Mutating a nanobody against an ABM domain-containing protein

The target, an ABM domain-containing protein from Candidatus Tectomicrobia: MLTFTAKLTIKAGYEDEFECIMRMAVPKVREEPGNHAYIFHRSTDNPRVFMFYEVYENEEAFTAHRAHLKEMGIDLRALLDGSPALEFYEKLL

The starting nanobody binder, numbered sequentially along its chain: QVQLQQSGGGLVQAGGSLRLSCAASGRYFRLQDMGWFRQAPGKEREFVGGIDSTGTTITYADSVRGRFTISRDDAKATVYLQMNSLKPEDTAVYYCATAIPLWGFGRESDFNIWGQGTQVTVSS

All structures and changes in binding here come from computation, not measurement.

1. The binder's Arg30 forms a salt bridge with target Glu59, Asp33 grazes target Arg66, and Trp103, in CDR3, nestles among target Leu8, Phe18, Leu69, Leu76 and Leu80. Would Arg30→Tyr + Asp33→Leu + Trp103→Val bind more weakly than the parent sequence, or more strongly? Prediction: Much more weakly. No reliable pose emerges. Valine is probably too small for tryptophan's hydrophobic pocket, though all three mutations are suspects.

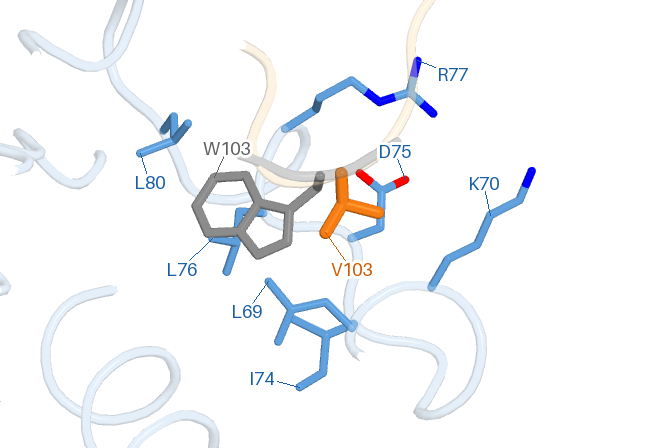
Trp103→Val near target Leu69, Leu76 and Leu80, with the old side chain gray, the new one orange and target residues blue. In every panel, a dashed line is a polar contact in that particular model; the text goes by what most predictions agree on, which may be fewer bonds.

2. Gln32, in CDR1, has no lasting target contact, while Asp110, in CDR3, pairs with target Arg77. Is Gln32→Arg + Asp110→Trp likely to strengthen binding? Prediction: Yes, likely. Arg32 stays free, but Trp110 covers target Arg77, Leu80, Ser83 and Pro84. Burying that surface may be worth more than the salt bridge. This candidate becomes the parent sequence.

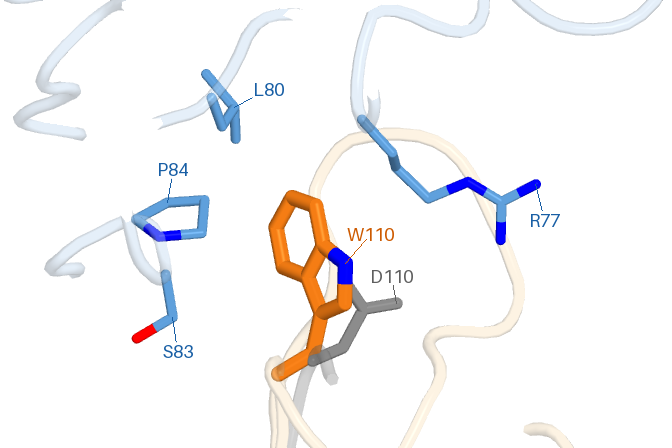
Asp110→Trp beside target Arg77, Leu80, Ser83 and Pro84.

3. Leu31 rests against target Leu2, Glu59 and Phe62, Leu102 against target Ala6, Leu8, Pro84 and Leu86, and Trp110 on its new patch. Does Leu31→Arg + Leu102→Met + Trp110→His weaken or strengthen the association? Prediction: It weakens it greatly, leaving no dependable pose. Three hydrophobic contacts change together, and a charge at 31 may be especially unwelcome.

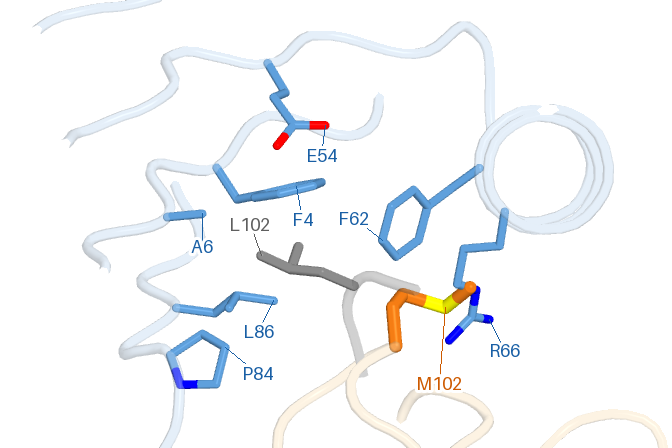
Leu102→Met, overlaid on the earlier design's pose, near target Phe4, Ala6, Pro84 and Leu86.

4. Ser53, in CDR2, and the backbone of Pro101 hydrogen-bond to target Arg66, while Thr54 brushes target Thr63. If we introduce Ser53→Asn + Thr54→Ser + Pro101→Leu, should we expect improvement? Prediction: No, expect no meaningful change. Both bonds survive, and Asn53 adds another to target Thr63, perhaps too exposed to count for much. The parent sequence stays.

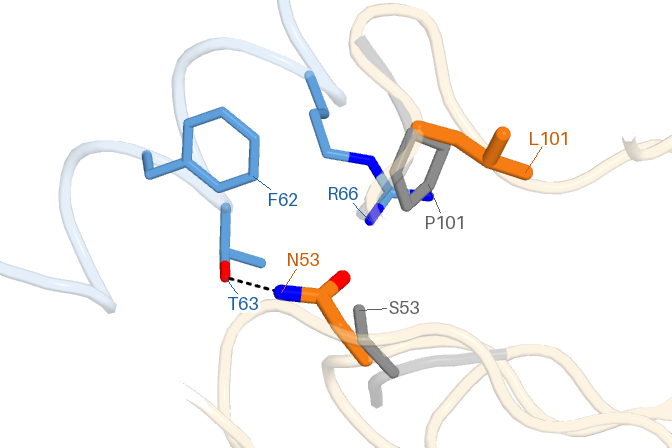
Ser53→Asn + Pro101→Leu near target Phe62, Thr63 and Arg66.

5. Tyr28 lies against target Leu2 and Phe88, while Pro101 and Phe105 make backbone hydrogen bonds to target Arg66 and Arg77, respectively. In what direction, if any, would Tyr28→Phe + Pro101→Arg + Phe105→Trp move binding? Prediction: Sharply downward. Phe28 keeps tyrosine's contacts, while Trp105 trades its bond for packing along target Leu69, Lys70, Ile74 and Asp75. Arg101 keeps its bond but may be repelled by target Arg66.

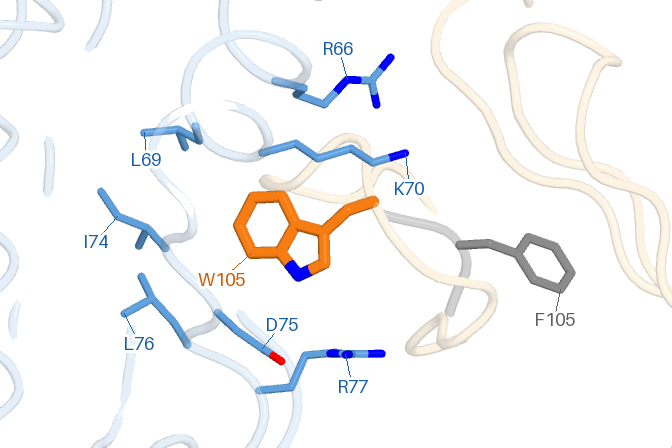
Phe105→Trp, with the old binder overlaid on the new pose, near target Leu69, Lys70, Ile74 and Asp75.

6. Asp52 makes no steady contact, and Pro101 holds target Arg66 through its backbone. Does Asp52→Ser + Pro101→Gln leave binding intact? Prediction: No, it impairs binding. Ser52 is equally detached and Gln101 retains the bond, but binder Phe105 loses its link to target Arg77, hinting that CDR3 shifts.

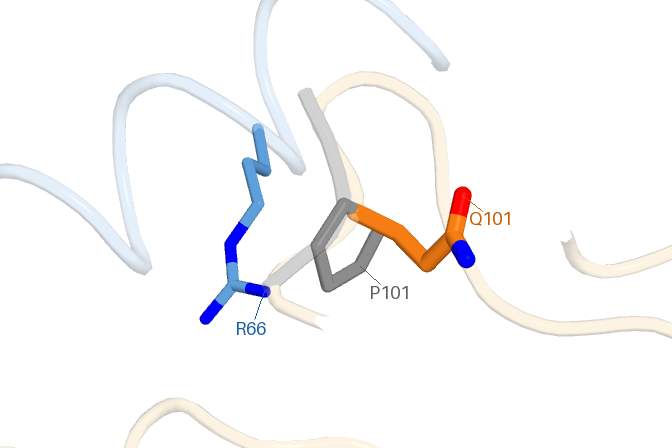
Pro101→Gln beside target Arg66.

7. Arg30 now only skims target Glu59, and Pro101 bonds to target Arg66. Would Arg30→Gly + Pro101→Leu bind more weakly or more strongly? Prediction: More weakly, most likely. The bond persists, but binder Leu102 slips off target Ala6. Since Leu101 is tolerated in candidate 4, suspicion falls on glycine, which may loosen CDR1.

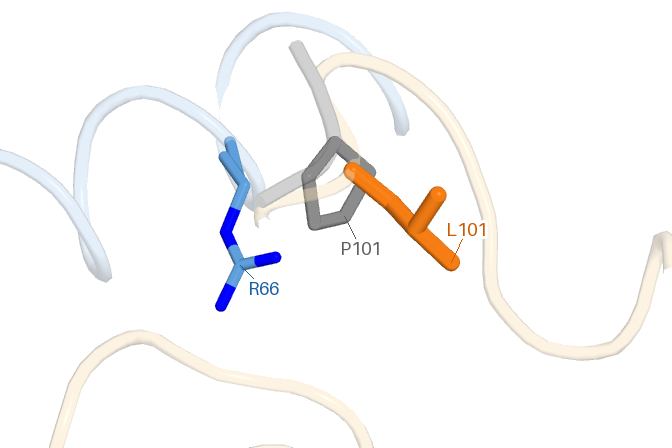
Pro101→Leu next to target Arg66.

8. Ser53 and Pro101 both hydrogen-bond to target Arg66. Is Ser53→Leu + Pro101→Arg likely to strengthen binding? Prediction: No, it probably weakens it severely, and no convincing pose is found. Leucine's side chain cannot hydrogen-bond, and Arg101 again brings positive charge toward the target's arginine.

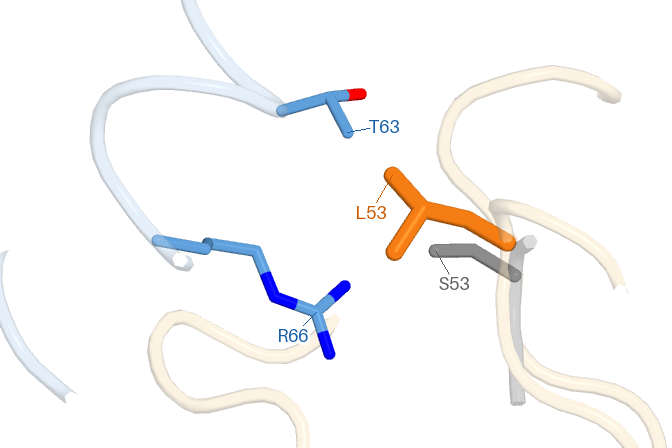
Ser53→Leu near target Thr63 and Arg66.

9. Leu31 touches target Leu2, Glu59 and Phe62, and its backbone shares target Arg66 with Ser53. Does Leu31→Val + Ser53→Asn weaken or strengthen the association? Prediction: It weakens it. Asn53 bonds to target Thr63 and Arg66, as in the neutral candidate 4. The shorter Val31 loses target Leu2 and the backbone bond, making it the likelier cause.

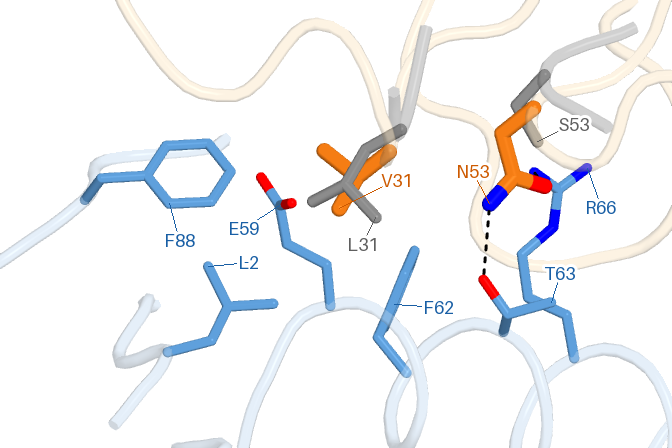
Leu31→Val + Ser53→Asn among target Leu2, Glu59, Phe62, Thr63 and Arg66.

10. Pro101 bonds to target Arg66, Leu102 lies on target Ala6, Leu8, Pro84 and Leu86, and Ser109 grazes target Ser83. Should we expect Pro101→Gln + Leu102→Ile + Ser109→Asp to improve the binder? Prediction: Yes, improvement is expected. Gln101 keeps the bond, and binder Trp103 gains one to the backbone of target Ile74. Yet Ile102 makes only glancing contact and Asp109 nothing steady, so the contacts explain little. This becomes the parent sequence.

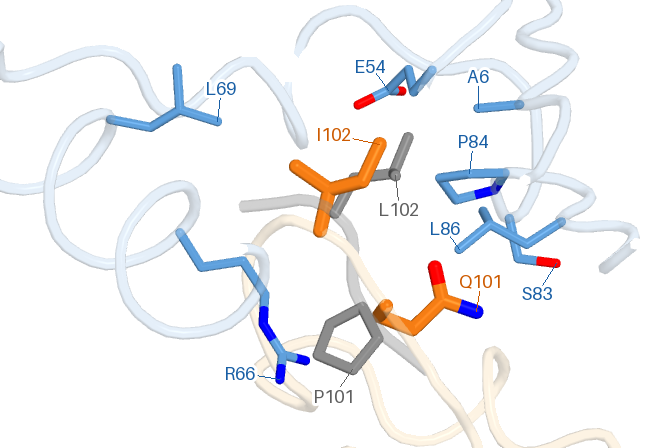
Leu102→Ile + Pro101→Gln near target Ala6, Arg66, Leu69 and Leu86.

11. Tyr28 contacts target Leu2, Glu59 and Phe88, Gly106 skims target Arg77, and Trp110 spans target Arg77, Leu80 and Gly82 to Pro84. Which way, if any, would Tyr28→Arg + Gly106→Trp + Trp110→Leu move binding? Prediction: Steeply downward. Arg28 retains only target Phe88, Trp106 finds no partner, and Leu110 leaves target Arg77 and Pro84. The lost aromatic coverage is a plausible reason.

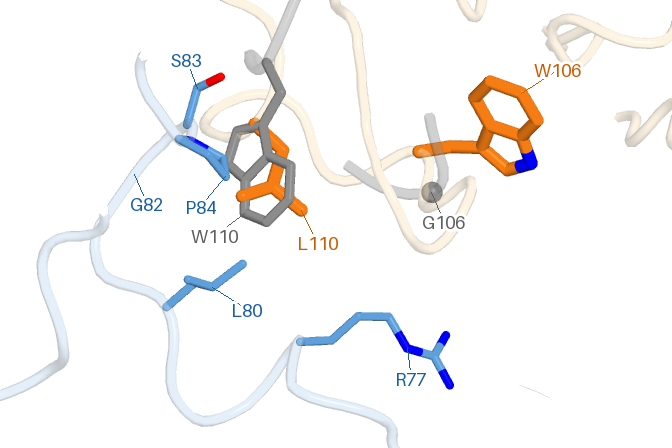
Trp110→Leu + Gly106→Trp near target Arg77, Leu80, Ser83 and Pro84.

12. Gln101 bonds to target Arg66, Ile102 brushes target Ala6, Arg66 and Leu69, and Gly104 brushes target Arg77. Does Gln101→Leu + Ile102→Leu + Gly104→Phe leave binding intact? Prediction: No, it impairs it badly. Leu101 keeps the bond and Phe104 leans on target Arg77, but Leu102 does not regain its earlier packing. The loop may need glycine's flexibility at 104.

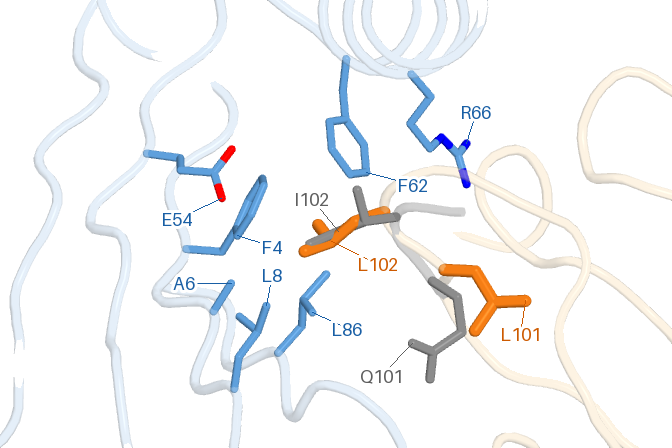
Ile102→Leu + Gln101→Leu near target Ala6, Leu8, Arg66 and Leu86.

13. Tyr28 and Leu31 together cover target Leu2, Glu59, Phe62 and Phe88, while Trp103 lies along target Ile74 to Arg77 and Leu80. Would Tyr28→Asn + Leu31→His + Trp103→Tyr bind more weakly or more strongly? Prediction: Far more weakly, with no trustworthy pose. More polar replacements probably suit these largely hydrophobic sites poorly.

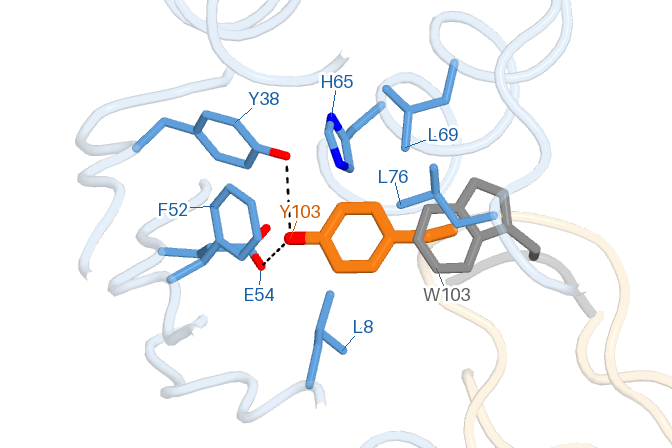
Trp103→Tyr near target Leu8, Phe52, Leu69 and Leu76.

14. Asp52 has no steady partner, and Ile102 only grazes target Ala6, Arg66 and Leu69. Is Asp52→Ser + Ile102→Leu likely to strengthen binding? Prediction: No, it probably weakens it. Ser52 stays free, and Leu102 returns to target Ala6, Leu8, Pro84 and Leu86. Binder Trp103 loses its hydrogen bond to target Ile74, which may offset the recovered packing.

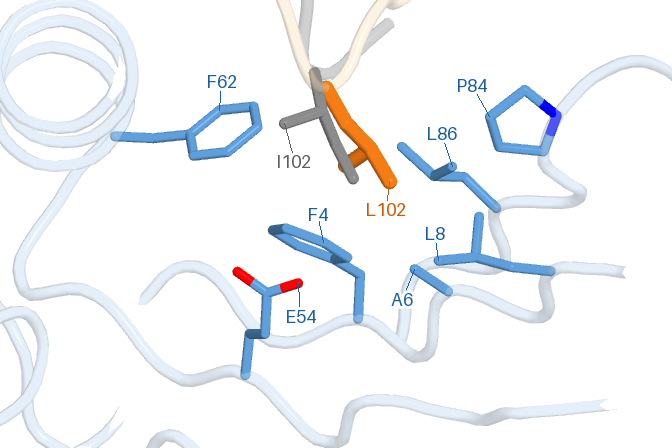
Ile102→Leu among target Ala6, Leu8, Pro84 and Leu86.

15. Arg107 has no consistent contact, while Trp110 covers the target patch from Arg77 to Pro84. Does Arg107→Gly + Trp110→Glu weaken or strengthen the association? Prediction: It weakens it. Gly107 skims target Arg77, and Glu110 forms a salt bridge with it but abandons the remaining patch. As in candidate 2, coverage seems to outweigh charge pairing.

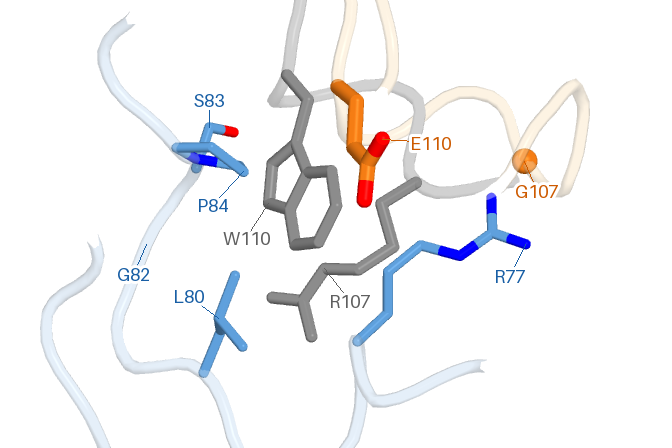
Trp110→Glu + Arg107→Gly near target Arg77, Leu80 and Pro84.

16. Arg30 and Gly106 lightly touch target Glu59 and Arg77, respectively, and Ser53 bonds to target Arg66. Should we expect Arg30→Gly + Ser53→Arg + Gly106→Leu to improve the binder? Prediction: No, expect a steep decline. No credible pose appears. Arg53 would face another arginine, so crowding and repulsion are plausible, though either companion mutation could contribute.

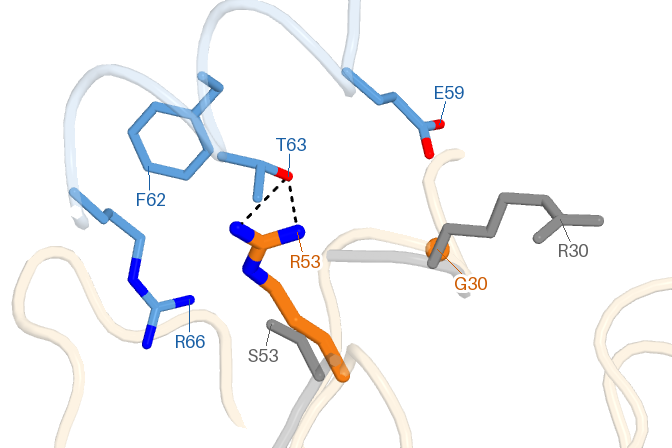
Ser53→Arg + Arg30→Gly near target Glu59, Thr63 and Arg66.

17. Asp52 is unengaged, Ile102 brushes target Ala6, Arg66 and Leu69, and Gly106 brushes target Arg77. Which way, if any, would Asp52→Ser + Ile102→Leu + Gly106→Ala move binding? Prediction: Upward. Leu102 regains its packing and adds target Phe4, while binder Trp103 reaches target Phe18 despite losing its bond to target Ile74. Only Ala106 distinguishes this from candidate 14. Lacking steady contact itself, it may help by stiffening CDR3. All three mutations are kept.

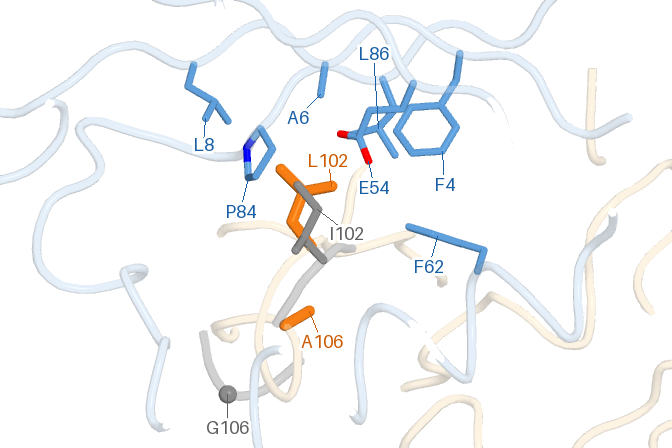
Ile102→Leu + Gly106→Ala, with target Phe4, Ala6, Leu8, Pro84 and Leu86.

Candidate 17 is the best overall, predicted to bind far better than the starting nanobody. It carries Gln32→Arg + Asp52→Ser + Pro101→Gln + Gly106→Ala + Ser109→Asp + Asp110→Trp: QVQLQQSGGGLVQAGGSLRLSCAASGRYFRLRDMGWFRQAPGKEREFVGGISSTGTTITYADSVRGRFTISRDDAKATVYLQMNSLKPEDTAVYYCATAIQLWGFAREDWFNIWGQGTQVTVSS

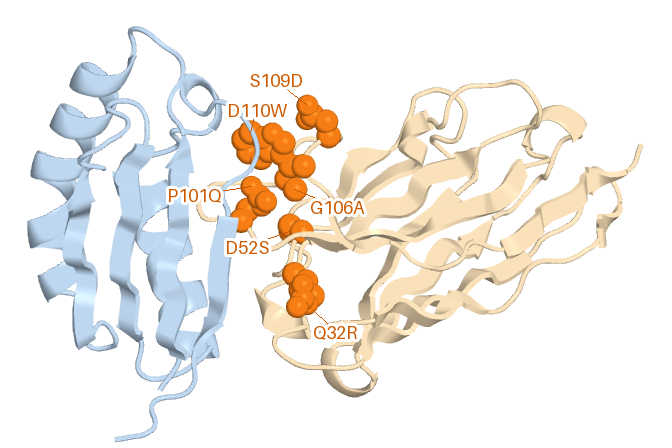
The whole final complex, with the target pale blue, the binder pale orange and side chains that differ from the start as orange spheres.

What does this target want from a binder? The predictions favor broad hydrophobic coverage from CDR3: Trp103 in the pocket around target Leu8, Phe18 and Leu76, Trp110 over target Arg77 to Pro84, and Ile100 and Leu102 on the target's strands. Isoleucine can also serve at 102, and the leucine does best alongside Ala106. In CDR1, they favor aromatic Tyr28 against target Leu2 and Phe88, and aliphatic Leu31 against target Phe62. Target Arg66 is best met by a small polar side chain at binder position 53 and the backbones of 31 and 101.

The predictions disfavor arginine near target Arg66, smaller or more polar residues at the hydrophobic anchors, glycine at binder position 30, and bulk at 104 or 106. These warnings are inferences, since each such mutation comes with others.